A proline set in a helix, with aromatic residues close by, is the landmark of this site. The target is an N-acetyltransferase domain-containing protein from Acidobacteriaceae, possibly just one domain of it, and the binder is an antibody Fv.

Target: MMNNDPSQKLMGRFKIEREGQISYLAYEIDGHKSISLLHTKVAPALRSRGIATELAQMAFEYAKENHLKVEIICPFVYHFLNKHPEYKPLVRTSSAYNPAASTNSR

Starting Fv: VH: QVQLQESGPGLVKPSQTLSLSCTVSGGSVSTGGVEWSWIRQYPGKGLEWIGYIFESEFTNYNPSLKSRITISQHTSENQFSLKLNSVTVADTAVYYCARRIYSDDFTGGFDIWGQGTMVTVSS VL: QSVLTQPPSASGSPGQSVTISCTGTSSDVEDFFGVSWYQHHPGKAPKLIISEDSDRQSGVPDRFSGSKSGNTASLTVSGLQAEDEAEYYCSSTTIYDTQVFGGGTKLTVL

Backbone model:
Amino acid sequence: MMNNDPSQKLMGRFKIEREGQISYLAYEIDGHKSISLLHTKVAPALRSRGIATELAQMAFEYAKENHLKVEIICPFVYHFLNKHPEYKPLVRTSSAYNPAASTNSR
Amino acid sequence: QVQLQESGPGLVKPSQTLSLSCTVSGGSVSTGGVEWSWIRQYPGKGLEWIGYIFESEFTNYNPSLKSRITISQHTSENQFSLKLNSVTVADTAVYYCARRIYSDDFTGGFDIWGQGTMVTVSS
Amino acid sequence: QSVLTQPPSASGSPGQSVTISCTGTSSDVEDFFGVSWYQHHPGKAPKLIISEDSDRQSGVPDRFSGSKSGNTASLTVSGLQAEDEAEYYCSSTTIYDTQVFGGGTKLTVL
Repeated sequence: MMNNDPSQKLMGRFKIEREGQISYLAYEIDGHKSISLLHTKVAPALRSRGIATELAQMAFEYAKENHLKVEIICPFVYHFLNKHPEYKPLVRTSSAYNPAASTNSR
Repeated sequence: QVQLQESGPGLVKPSQTLSLSCTVSGGSVSTGGVEWSWIRQYPGKGLEWIGYIFESEFTNYNPSLKSRITISQHTSENQFSLKLNSVTVADTAVYYCARRIYSDDFTGGFDIWGQGTMVTVSS
Repeated sequence: QSVLTQPPSASGSPGQSVTISCTGTSSDVEDFFGVSWYQHHPGKAPKLIISEDSDRQSGVPDRFSGSKSGNTASLTVSGLQAEDEAEYYCSSTTIYDTQVFGGGTKLTVL
């Protein structure tokens, strides 16, 4: 992340490289306050090896270490959270609707 | 095996809320890994994705419509629904419900569609 | 207009091949995920024919094929038959997990 302006969104990817293949979870950080977890792509040759779960765990641990609230856009991350309720305190509560965090600008 | 059928009014007045239901048969609306989706087609034009509900409560919506959309799951009726607030004539379309299978490392297309229901917004 | 651009029409004679393109035209182009193709005959529901760029769905003739190179996906219909006359839509998933459809291509069999 080269952009330090807190008023701008920062895009990135959590990545795992195995056997020459890259899998990732795309994210967007808004003003050092929250991280939106956008979508997961596992390399087709590496399917069914738990890589999407590893990526989701990396994302939640990063959010925890950096004091970021998590906004979930990716359905897999939602599924992961239901199986890993220890991360629920990091997620913005369902009572708060945030259009900028749940829909991305075009 | 799984089949989808839309139901709701064919005529809605401007400024009202459009409410549609999709009944799931041959399967359960509670099936995991499924995006229960709404898609519409304008008269003589193409398809527009409206949004989905995933695993009972998780939703994602078309940004252009998001402020007006609510998609909900109604497990006891084996249905999911669309509410679109404050309709105008621009919301006149054939409305489809559809299924998309989603897994942790694979996504498909919309493999099951309802027959569609025409909704006209007019005074 | 959609973020996926298709030609509005295409045509071919019986037995020929026709290729329909689908090109990303916005900020979603670099994350053009898993292209699907739908065949839509008037009065019926759309039918999924190709998913994940090239995966032909069960019951779809092998004369339908899909491919993708860069930000352009292609549907090729070879051995064109009268029943192939329909509207064809591509779709894809954006980096924000929204679904987008192309504008559609009306295929005419001459």

Numbering is sequential along each chain and follows no antibody scheme. Nothing here is measured in a laboratory: all structures and outcomes are computed. Each mutant is made from, and compared with, the best design so far, called the parent sequence.

## Mutant 1: heavy 106 and light 96

Once heavy Phe106Gly/light Tyr96Asn is adopted, the binder is predicted to hold the target far more loosely. In the parent, heavy Phe106 in CDR-H3 lies against target Arg47, and light Tyr96 in CDR-L3 against target Leu38. Both rings are gone, and the mutant has no reliable pose. Either loss could be responsible.

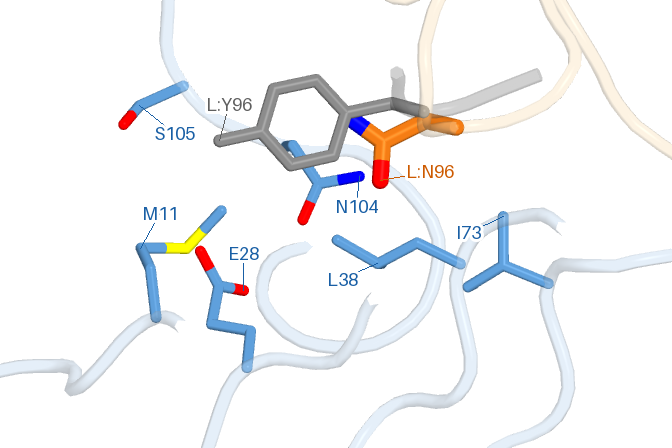
Light Tyr96Asn is laid onto the parent pose near target Glu28, Leu38 and Ile73, with the old side chain gray, the new one orange and the target blue. Throughout, dashed lines are the polar contacts of just the one model drawn; the text counts only contacts that most of the models share.

## Mutant 2: heavy 35 and light 96

Evaluating heavy Glu35Trp/light Tyr96Ser suggests much poorer binding. Heavy Glu35 in CDR-H1 only grazes target Pro75, and no dependable pose emerges after the change. Tryptophan may crowd the interface, or serine may be too small to cover target Leu38; the pair cannot separate these possibilities.

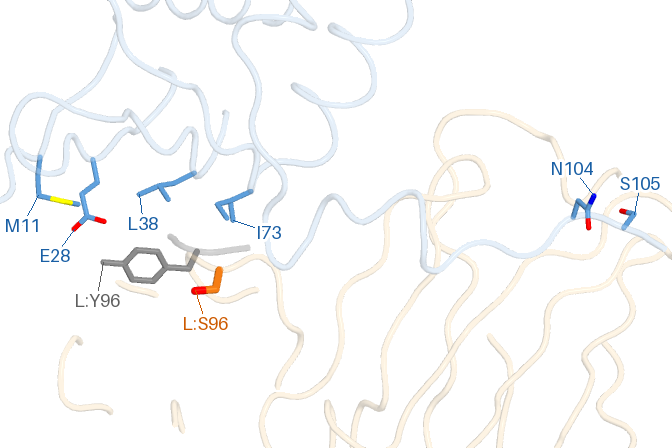
Light Tyr96Ser is shown with target Glu28, Leu38 and Ile73.

## Mutant 3: heavy 102

With heavy Tyr102Arg, the binder likely ranks alongside the parent sequence. This CDR-H3 tyrosine touches target Pro75 and Phe76, whereas arginine keeps only the proline. The pose shifts, bringing heavy Glu55 against target His79 and light Ile95 against target Leu38, which may compensate. The parent is retained.

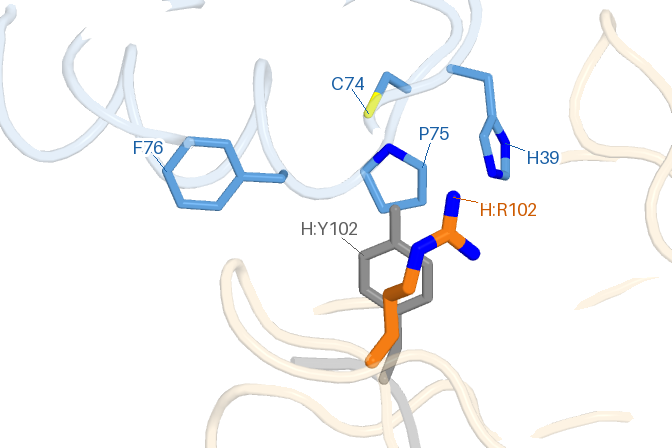
Heavy Tyr102Arg is shown with target Pro75 and Phe76.

## Mutant 4: heavy 54 and 58

When heavy Phe54Tyr/Phe58Arg is applied, contact with the target should weaken sharply. Both phenylalanines belong to CDR-H2: Phe54 rests on target Pro75 and Tyr78, while Phe58 spans target Ile72, Ile73, Cys74, Pro75 and Tyr78. The mutant cannot be placed with confidence. A hydroxyl and a charge arrive together on a largely nonpolar patch, and either might be costly.

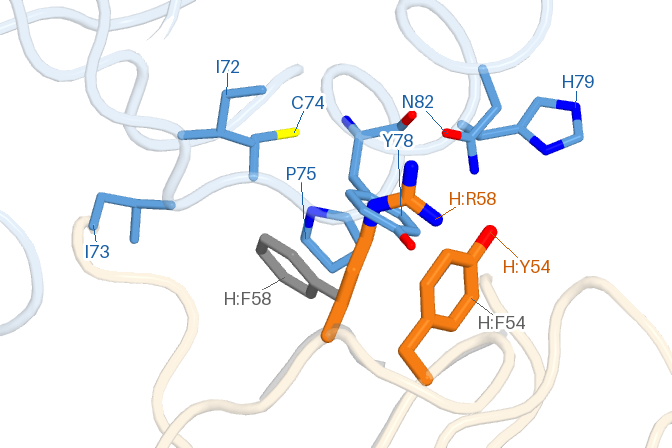
Heavy Phe54Tyr/Phe58Arg is laid onto the parent pose beside target Ile73, Pro75 and Tyr78.

## Mutant 5: heavy 58 and light 96

Once heavy Phe58Leu/light Tyr96Gly is in place, the modelled binding is far looser, with no trustworthy pose. Leucine stays hydrophobic but lacks the flat face that covered the target around Pro75, and glycine offers target Leu38 no side chain. Neither substitution can be singled out here.

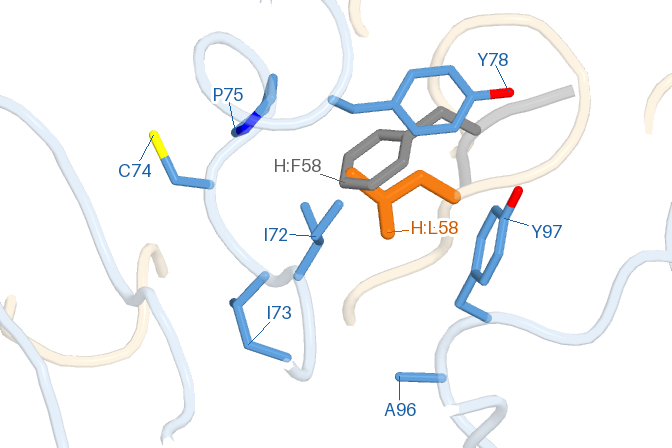
Heavy Phe58Leu is shown with target Ile72, Ile73, Pro75 and Tyr78.

## Mutant 6: light 96

Assessing light Tyr96Gly alone suggests much poorer binding, again without a credible pose. Removing the ring from target Leu38 is therefore enough, so the previous mutant says little about leucine at heavy 58. Asparagine, serine and glycine all lack tyrosine's broad surface, a plausible common cause, though only glycine is isolated.

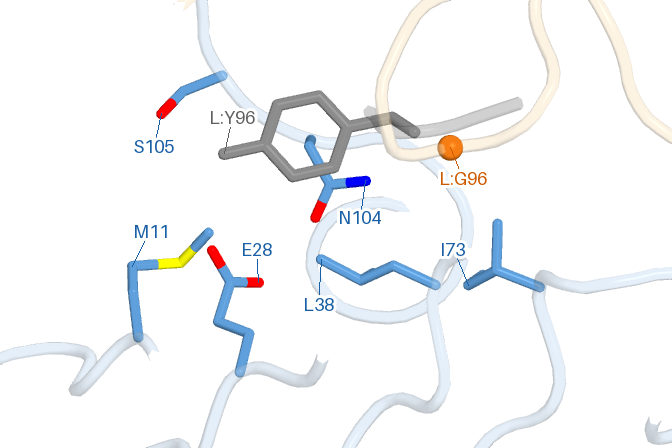
Light Tyr96Gly is laid onto the parent pose near target Glu28 and Leu38.

## Mutant 7: light 97

With light Asp97Glu, the binder likely ranks above the parent sequence. The CDR-L3 aspartate touches target Pro75. Glutamate keeps that contact, extends to target Ile73 and His39, and hydrogen-bonds to the histidine. Nearby, light Ile95 settles against target Ala26 and Leu38. Since the charge is unchanged, the reach of the extra methylene is the probable advantage. This mutant becomes the parent.

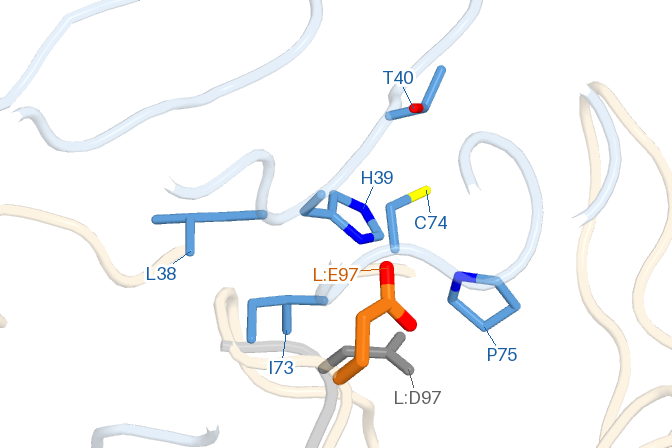
Light Asp97Glu is shown with target His39, Ile73 and Pro75.

## Mutant 8: light 33

When light Phe33Val is applied, predicted binding persists roughly unchanged. The CDR-L1 phenylalanine leans on target Tyr24 and His39, while valine makes no lasting contact. These aromatic contacts apparently contribute little: touching the target does not make a residue essential. The parent keeps its phenylalanine.

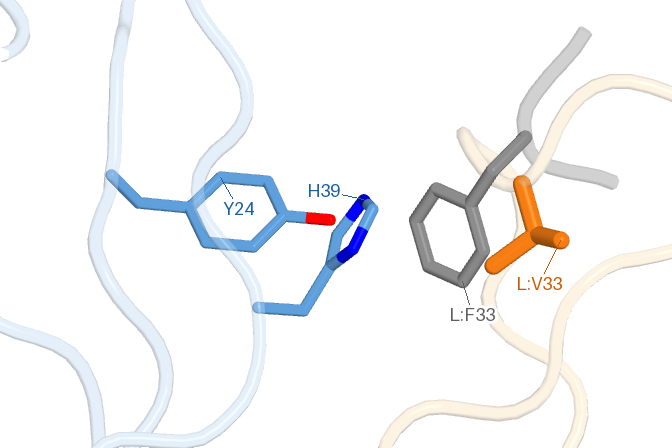
Light Phe33Val is shown with target Tyr24 and His39.

## Mutant 9: heavy 33

Once heavy Gly33Leu is adopted, the binder is expected to bind more tightly. Glycine at this CDR-H1 position has no stable contact, but leucine reaches target His79, presumably burying part of its ring. Heavy Tyr52 also comes against target Pro75, while heavy Asp105 loses a backbone hydrogen bond to target Arg47. The leucine is carried forward.

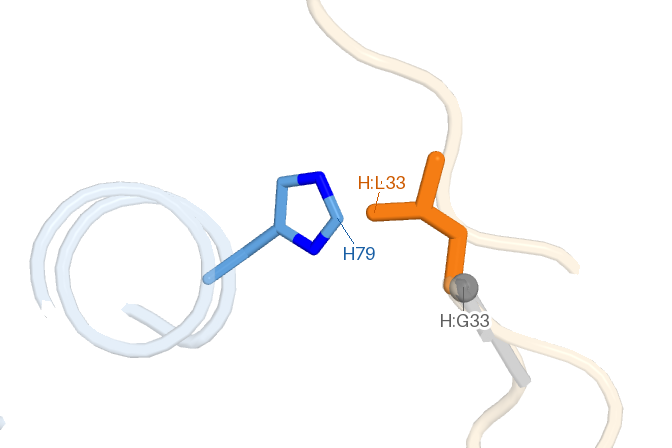
Heavy Gly33Leu is shown with target His79.

## Mutant 10: heavy 52

Evaluating heavy Tyr52Ile suggests far poorer binding. The CDR-H2 tyrosine meets target Pro75, and isoleucine makes no sustained contact. As the pose shifts, heavy Glu55 loses its hydrogen bond and packing with target His79, and heavy Phe58 leaves target Ile72. The tyrosine may help position its neighbours in the loop.

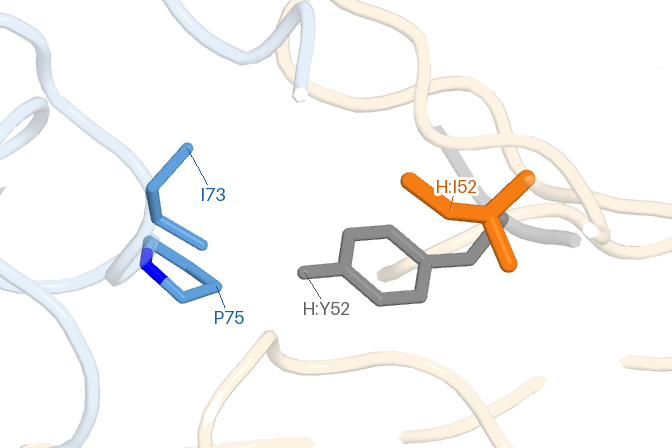
Heavy Tyr52Ile is shown with target Ile73 and Pro75.

## Mutant 11: heavy 58

With heavy Phe58Trp, the binder likely ranks far below the parent sequence. Tryptophan touches the same target residues as phenylalanine, but the pose moves. Heavy Tyr52 leaves target Pro75, heavy Glu55 leaves target Tyr78 and light Tyr96 leaves target Glu28, although light Phe33 gains target Tyr24. The larger ring seems to fit only by displacing the rest of the binder.

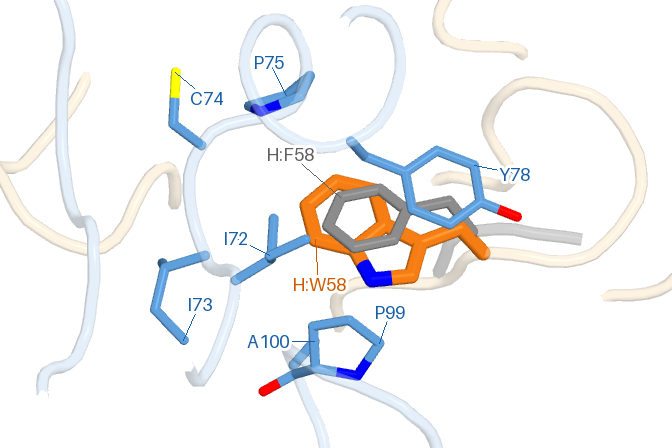
Heavy Phe58Trp is shown with target Ile72, Ile73, Cys74, Pro75 and Tyr78.

## Mutant 12: heavy 32 and 104

When heavy Gly32Glu/Asp104Thr is applied, contact with the target should strengthen. In CDR-H1, glutamate replaces a glycine that had no consistent contact, lying against target His79 and forming a salt bridge with target Lys83. In CDR-H3, aspartate only brushes target Ala52 and Phe76. Threonine nestles among these and target Thr40 and Val42, and its backbone hydrogen-bonds to that of Val42. An uncharged, methyl-bearing side chain plausibly suits this mostly nonpolar spot.

The pose shifts, and light Glu52 gains a salt bridge with target Lys41. Heavy Tyr52 releases target Pro75, heavy Phe106 releases target Arg47, and heavy Asp105 loses its hydrogen bond to the backbone of target Ser48. Both substitutions enter the parent, and neither can take sole credit.

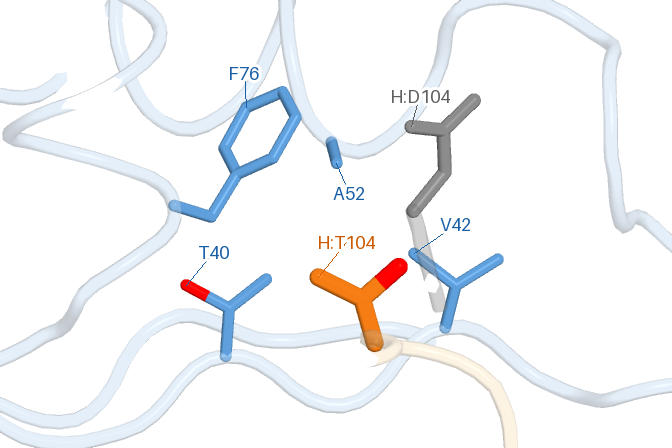
Heavy Asp104Thr is shown with target Thr40, Val42, Ala52 and Phe76, the old binder laid onto the new pose.

## Mutant 13: heavy 54

Once heavy Phe54Glu is introduced, predicted binding is much looser, and no convincing pose remains. A carboxylate replaces the ring that covered target Pro75 and Tyr78. This probably both sacrifices nonpolar packing and puts a charge where it is poorly accommodated.

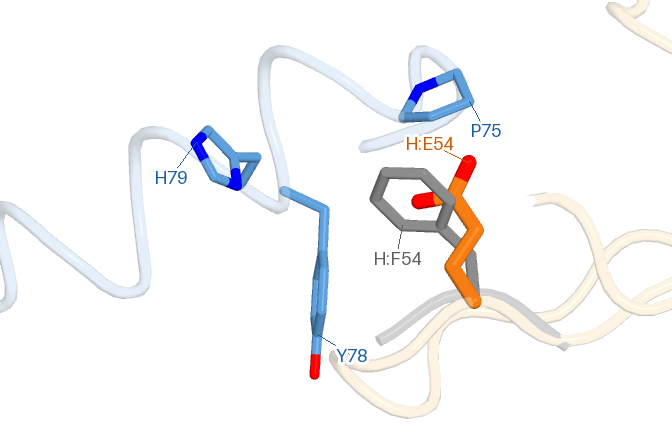
Heavy Phe54Glu is laid onto the parent pose beside target Pro75, Tyr78 and His79.

## Mutant 14: heavy 58 and light 95

Assessing heavy Phe58Tyr/light Ile95Leu suggests poorer binding. Tyrosine hydrogen-bonds to the backbone of target Ile72 and Ile73 and still lies against Ile73 and Tyr78, but gives up packing with Ile72, Cys74 and Pro75. In CDR-L3, leucine keeps target Leu38 but loses target Ala26. The new hydrogen bonds apparently do not repay the lost packing, though the cost cannot be divided between the substitutions.

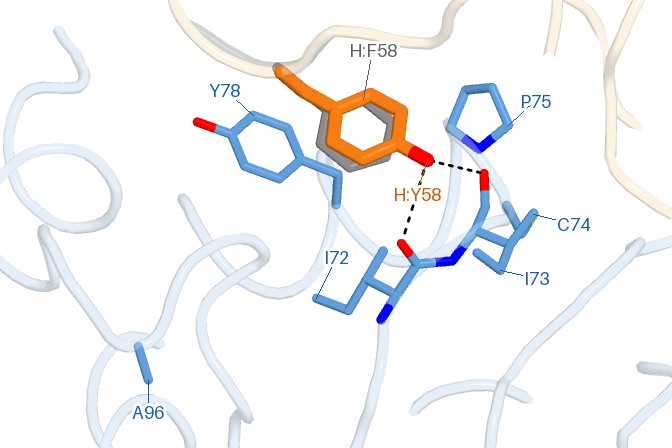
Heavy Phe58Tyr is shown with target Ile72, Ile73, Pro75 and Tyr78.

## Mutant 15: heavy 54

With heavy Phe54Pro, the binder likely ranks far below the parent sequence. Proline holds neither target Pro75 nor Tyr78, and the pose shifts. Heavy Glu32 leaves target His79, while heavy Glu55 loses target Tyr78 and its hydrogen bond to His79. Like glutamate, proline lacks the aromatic face, and it may also distort the loop.

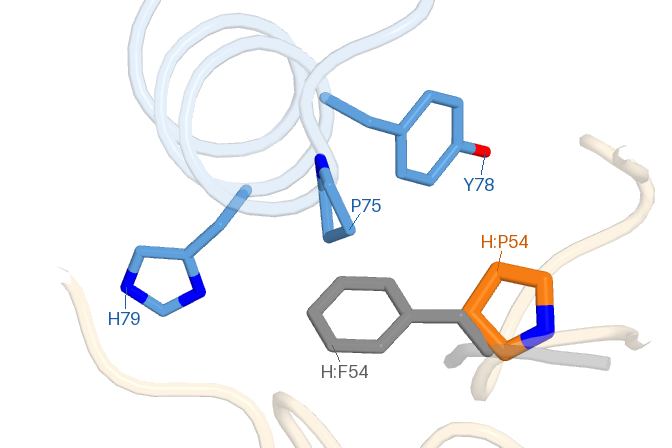
Heavy Phe54Pro is shown with target Pro75, Tyr78 and His79.

## What the predictions favor

The best design is mutant 12, carrying heavy Gly32Glu/Gly33Leu/Asp104Thr and light Asp97Glu. It is predicted to bind far better than the starting Fv, with a confidently modelled interface.

Final Fv: VH: QVQLQESGPGLVKPSQTLSLSCTVSGGSVSTELVEWSWIRQYPGKGLEWIGYIFESEFTNYNPSLKSRITISQHTSENQFSLKLNSVTVADTAVYYCARRIYSTDFTGGFDIWGQGTMVTVSS VL: QSVLTQPPSASGSPGQSVTISCTGTSSDVEDFFGVSWYQHHPGKAPKLIISEDSDRQSGVPDRFSGSKSGNTASLTVSGLQAEDEAEYYCSSTTIYETQVFGGGTKLTVL

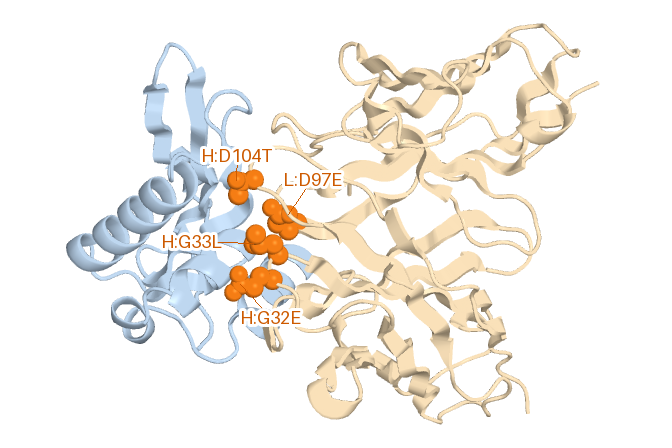
The final complex is shown with the target pale blue, the binder pale orange and the side chains that differ from the start as orange spheres.

The predictions favor an aromatic core: phenylalanines at heavy 54 and 58 over target Pro75 and Tyr78, tyrosine at heavy 52, and tyrosine at light 96, which finally covers target Leu38 and hydrogen-bonds to target Glu28.

Around that core, they favor side chains that reach unused surface. Glutamate at light 97 finds target His39, and leucine at heavy 33 joins heavy Glu55 at target His79. Taken as a pair, glutamate at heavy 32 suits target Lys83 and threonine at heavy 104 suits the spot by target Val42 and Phe76. Heavy 102 and light 33 each tolerate the one replacement tried.

The changes to avoid are stripping the ring from heavy 52, heavy 54 or light 96, and enlarging heavy 58 to tryptophan.